Designing a minibinder for large ribosomal subunit protein uL22

The target is large ribosomal subunit protein uL22 from the Terrabacteria group.

Target sequence: MANRVRAVARYIRISPYKARLVCNLVKGMRAEEALDVLRFTPKKAARYVAKLIRSAMANAENNYGLSPADLYVVDIRADDGPRYKRVRFAARGRVRPILKRTTHLTVVLEERVSE

Starting binder sequence: SKAERELKELEAQREELLRHLRRRYIREYGVKKGERVYRKSEKIVYALFAAEIKDAYDEEAEANQ

This is the structural model for those sequences.
């Protein structure tokens, strides 16, 4: 059974739509390649995704002794998190409610050893 | 304007990412397969930057109320 390492980041304050696009961009890539691509991707969503991949790579190395160079992003997804209300103070003392969305990111890395 | 500058910056970032992906995929998979993989990624990149451009315009419209 191949070793898989899963990492989750919950309640991330980014749009789930943008997060899914970033996830789909890097899904299936070698983890180091994914990080290189994310350096060229819009900073907010890419920063959170890259941080999660680095965390999973570190866990794989620390817990299983896996080489980061052999890890592949076999699954990565963005799920909707809870929304929360914030108020924005408008002119003339009005308050305007706004809804802020959150995202739960999940990554699964798998070691691939070619023969 | 500020939105126009952000648009130009986002377009430049998009083009840089597309160049990077194309070079990488052709180097890694060869011209035929690399171009095929690139075309899939190209669609995702355009969708992502379209969302970023929309958000920049929406933020400017709200600020100008």

All structures and binding outcomes here are a computational model's predictions, not measurements.

1. What happens when the starting binder, our first parent, takes the changes I44M, E52D and E62S? Its I44 rests against target L21, N24 and L25, while E52 and E62 form salt bridges with target K18 and R88, respectively. Predicted binding is reduced. M44 keeps only L25, the shorter D52 pairs with target K18 and K43 but stops packing against K18, and S62 merely touches R88. Looser packing may be responsible, though no single change can be blamed.

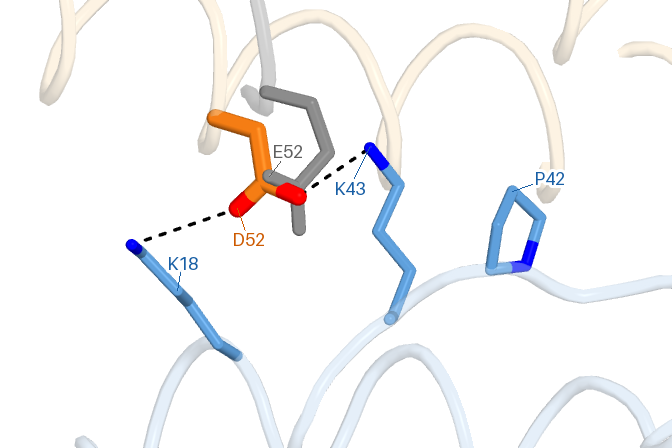
E52D is shown near target K18, P42 and K43, with the old side chain gray, the new one orange and target residues blue. Here and below, any dashes link polar atoms that lie close in one sampled model; a bond that most other predictions lack is treated as absent in the text.

2. How does a mutant with E16D, A51S and E52K fare? In the parent, E16 lies against target F40, and both A51 and E52 meet target K18. The modelled interface deteriorates sharply. D16 hardly reaches F40, S51 stays on K18, and K52 only grazes target P42. Replacing an acid with a positive charge beside K18 is a likely contributor.

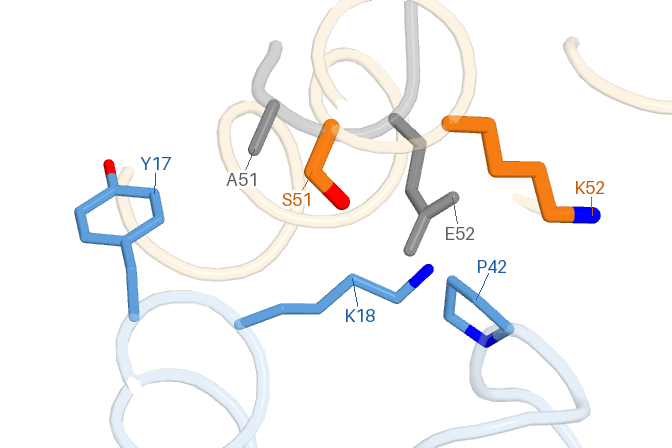
E52K and A51S appear with target Y17, K18 and P42.

3. What do H20F, E28K and E62A do together? Binder H20 hydrogen-bonds to target D36 and touches V37 and F40, E28 sits near the like-charged target E33, and E62 pairs with target R88. Predicted binding is essentially unchanged, so the parent stays. K28 gains a salt bridge to E33, while F20 keeps the packing without the hydrogen bond and A62 lets go of R88. Gains and losses may cancel.

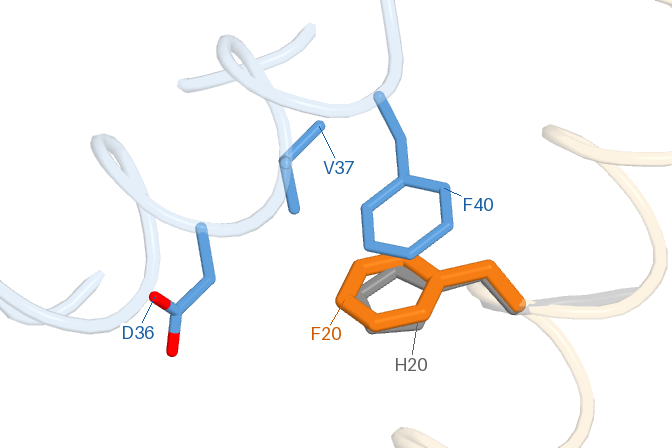
H20F is drawn beside target D36, V37 and F40.

4. What about E62I alone, which replaces the binder's acidic partner for target R88? The mutant is about level by the score and is not kept. I62 makes no lasting target contact, which suggests that this salt bridge near the binder's end adds little.

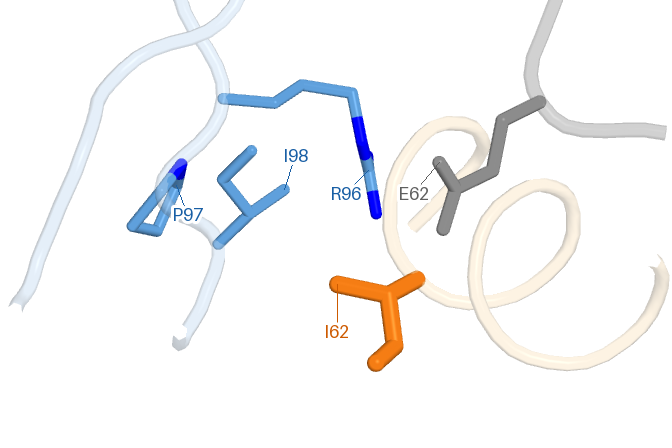
E62I appears near target R96, P97 and I98, with the parent laid onto the mutant's pose.

5. How does the binder respond to L17F, V45L and A63Y? Its L17 nestles against target F40 and T41, V45 meets target L25, and A63 has no steady partner. It is predicted to bind far more weakly. The model cannot place this mutant reliably, so its contacts are unknown. Larger side chains at 17 or 45 may crowd a close fit.

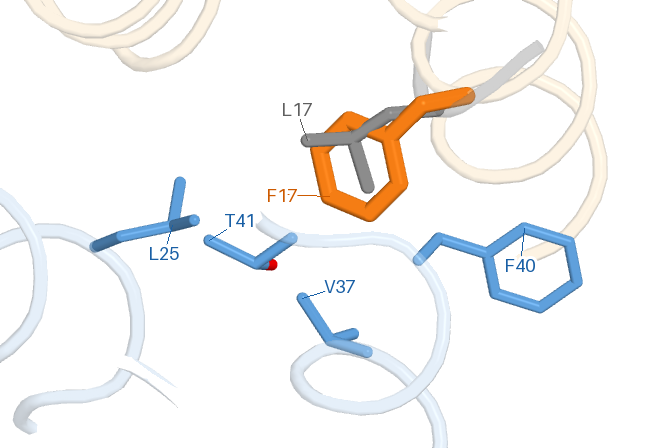
L17F is laid onto the parent's pose beside target L25, V37, F40 and T41.

6. What follows from A51I, which enlarges a small binder residue lying against target K18? The modelled interface deteriorates. I51 touches target Y17 as well as K18, but binder V45 loses target L25. The branched side chain perhaps nudges the second helix, gaining one contact at the expense of another.

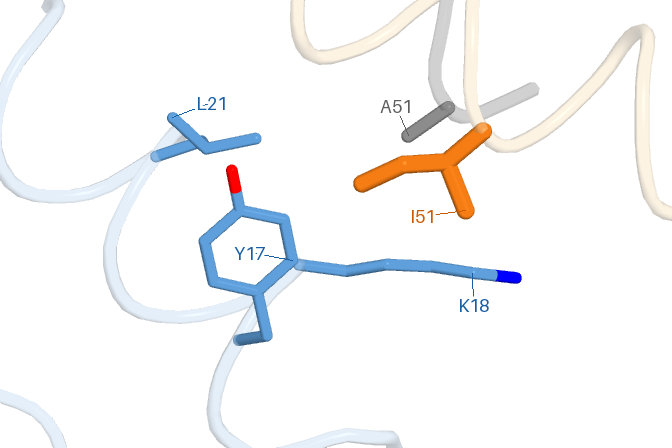
A51I is shown with target Y17, K18 and L21.

7. Where do E28D, I44T and L48D lead? Binder E28 is near target E33, I44 covers target L21, N24 and L25, and L48 sits against target K18, L21 and V22. Predicted binding is greatly reduced, and no dependable pose emerges. Burying a charge is costly, so aspartate on this largely nonpolar patch is a plausible cause, perhaps compounded by the smaller, polar T44.

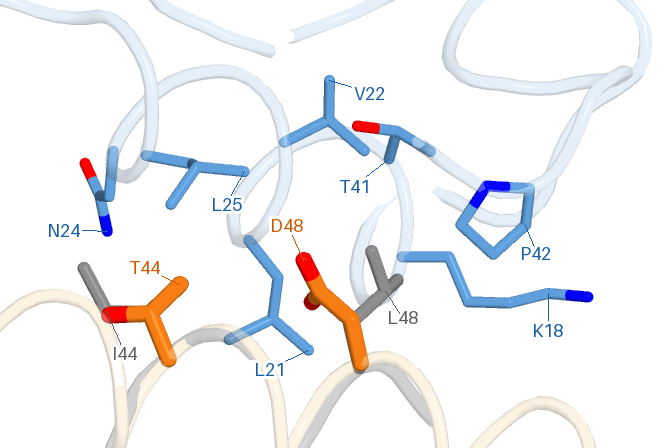
L48D and I44T are laid onto the parent's pose near target K18, L21, V22, N24 and L25.

8. What is the effect of I44F, A47Q and E62Q? Binder I44 and A47 share target L21, with I44 also reaching N24 and L25, while E62 pairs with target R88. This mutant is far inferior by the score, and its placement is uncertain. Since position 62 tolerates isoleucine, added bulk around target L21 is the likelier problem.

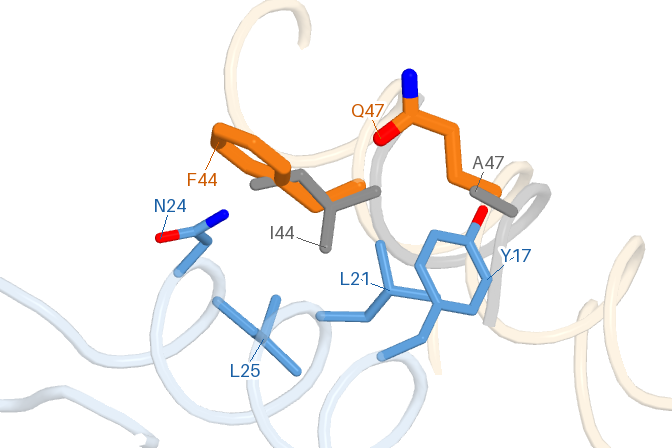
I44F and A47Q appear with target Y17, L21, N24 and L25.

9. What does E52G do, removing a binder side chain that both leans on target K18 and pairs with its charge? The mutant is predicted to bind more weakly. G52 only brushes target K43, which binder L48 now contacts. The missing salt bridge probably matters, and glycine may also loosen the helix.

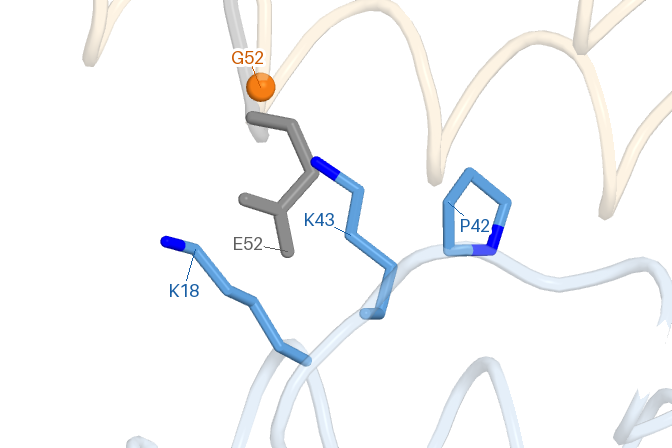
E52G is drawn with target K18, P42 and K43.

10. How does E28K fare by itself, reversing a negative binder charge close to target E33? The modelled interface improves, and this mutant becomes the parent. K28 forms a salt bridge with E33, apparently turning repulsion into attraction. The same change is present in mutant 3, where H20F may offset its benefit.

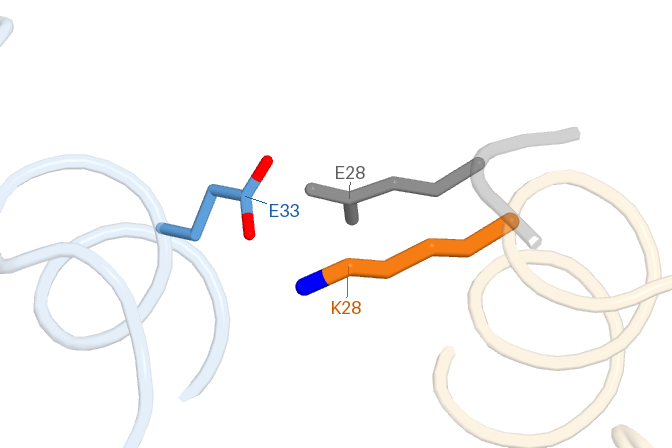
E28K is shown beside target E33.

11. What comes of the binder changes L7V, K33E and E62A? Neither L7 nor K33 steadily touches the target, while E62 pairs with target R88. Predicted binding is improved, and all three are carried forward. None of the new residues holds a target contact, so the contacts do not explain the gain.

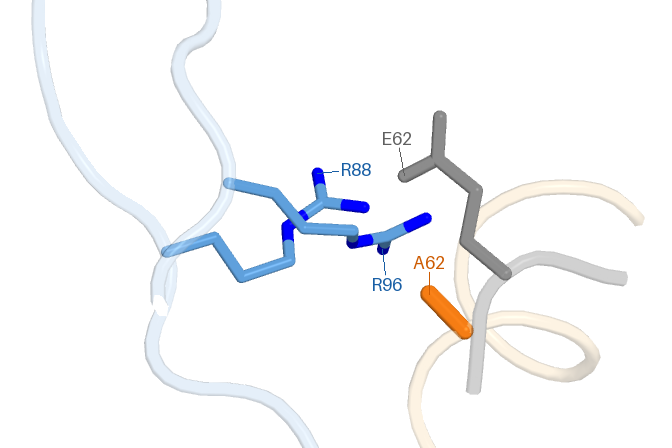
E62A appears with target R88 and R96.

12. What happens with E52Q, which swaps the binder acid paired with target K18 for a similarly sized amide? The modelled interface deteriorates severely. Q52 leaves K18 and hydrogen-bonds to target K43, which binder F49 now touches too. Every replacement tried at 52 accompanies a loss, suggesting that glutamate's charge and reach both matter. The contacts do not show why glutamine costs more here than glycine does in the earlier parent.

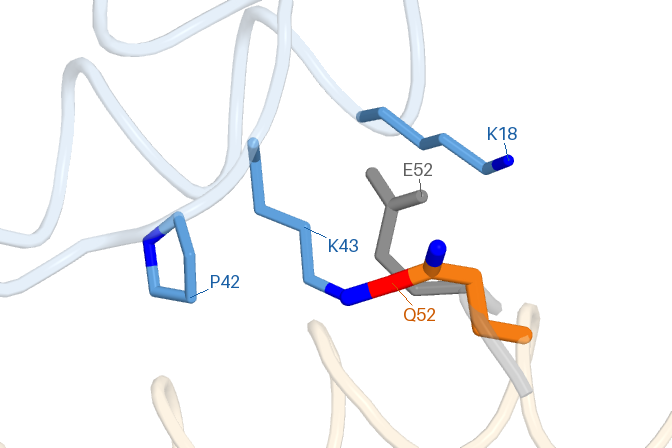
E52Q is drawn near target K18, P42 and K43.

13. How do R24I, L48M and A51M play out? Binder R24 forms salt bridges with target E33 and D36, L48 contacts target K18, L21 and V22, and A51 meets target Y17 and K18. Predicted binding is much reduced. I24 scarcely reaches the target, and M48 trades K18 and V22 for target L25 and T41. M51 keeps its partners, but binder V45 and E52 lose packing. The longer methionines may displace the second helix, though their effects are not isolated.

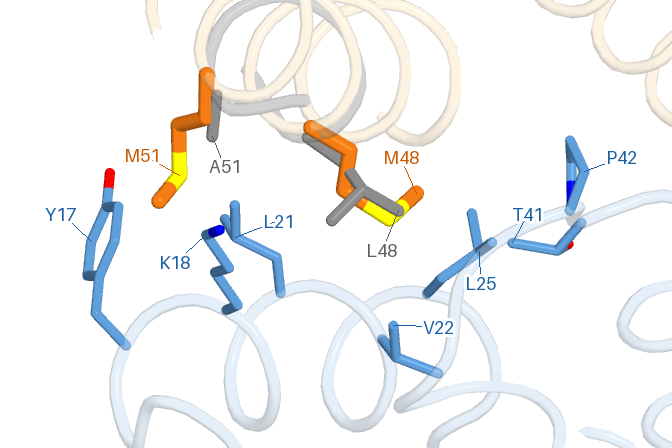
L48M and A51M appear among target Y17, K18, L21, V22, L25 and T41.

14. What about R24L, Y25F and R36K? Binder R24 pairs with target E33 and D36, Y25 rests on target M29, and R36 has no stable target contact. The mutant is superior by the score and becomes the parent. L24 only skims target E33 and V37, F25 stays on M29, and K36 remains unengaged. The salt bridges from R24 seem dispensable, but the contacts offer no clear reason for the gain.

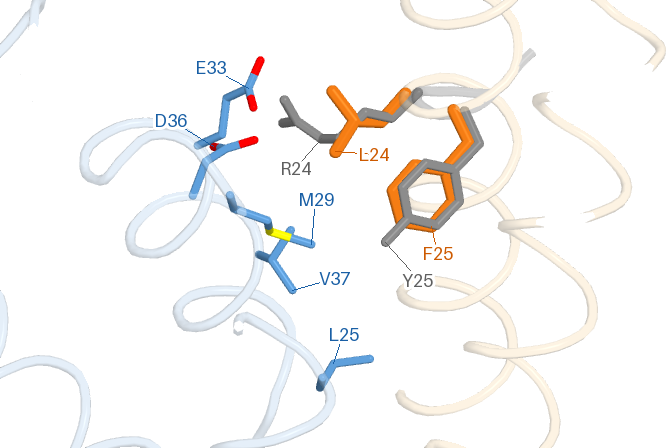
R24L and Y25F are shown with target L25, M29, E33, D36 and V37.

15. What does F25Y do, returning a hydroxyl to the binder ring that lies on target M29? Predicted binding is about the same, and F25 stays. Y25 lightly touches target L25 and M29. Either ring seems acceptable, which points to R24L, R36K or both as the source of the previous gain.

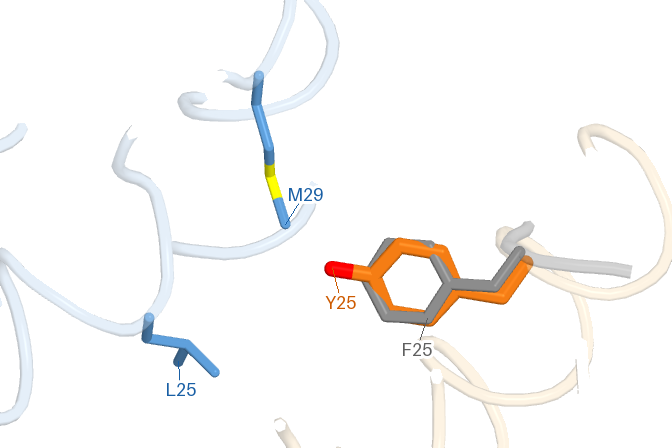
F25Y is drawn beside target L25 and M29.

16. How does D55E fare, lengthening the binder's other acid paired with target K18? The mutant is inferior by the score. E55 keeps the salt bridge, but elsewhere target P42 exchanges binder Q13 for L48 and E52, and E52 loses target K43. Accommodating the longer side chain may shift how the binder sits.

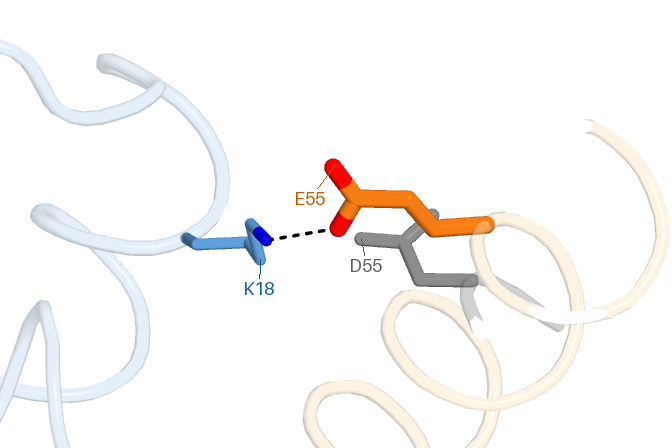
D55E appears beside target K18.

17. What results from S41A, at a binder position that only grazes target L25? The modelled interface is neither clearly better nor worse, so the parent is retained. A41 touches L25 just as lightly, suggesting that the hydroxyl matters little. A new salt bridge between binder E59 and target R88 brings no evident benefit.

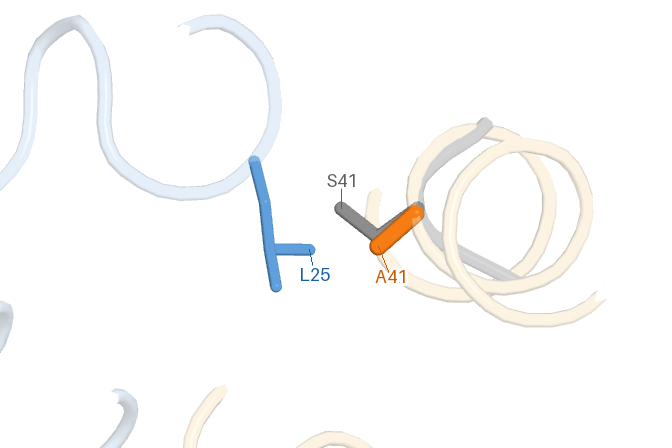
S41A is shown near target L25.

The best design overall is mutant 14, which carries L7V, R24L, Y25F, E28K, K33E, R36K and E62A. It is far superior to the start by the score, and its interface is predicted with confidence.

Final binder sequence: SKAEREVKELEAQREELLRHLRRLFIRKYGVKEGEKVYRKSEKIVYALFAAEIKDAYDEEAAANQ

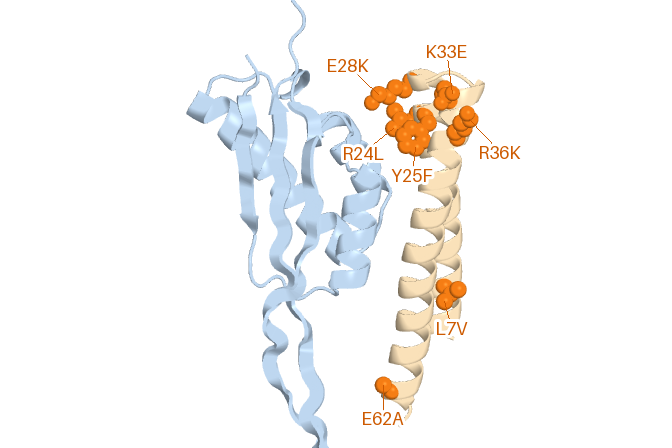
The final complex shows the target in pale blue and the binder in pale orange, with side chains that differ from the start as orange spheres.

The predictions favor a close nonpolar fit flanked by complementary charges. On the binder's first helix, E16, L17, H20 and L21 cover target V37, F40 and T41, with histidine also offering a hydrogen bond to target D36. Either phenylalanine or tyrosine at 25 suits target M29, and lysine is preferred to glutamate at 28, opposite target E33. On the second helix, aliphatic I44, V45 and L48 cover target L21, V22 and L25, with small alanines at 47 and 51. Target K18 is best served by glutamate at 52 and aspartate at 55.

The predictions argue against removing the charge at 52, lengthening 55 or enlarging 51. Less certainly, because those changes come in groups, they disfavor extra bulk at 17, 44, 45 and 47 and a charge at 48. Salt bridges from binder positions 24 and 62 appear optional.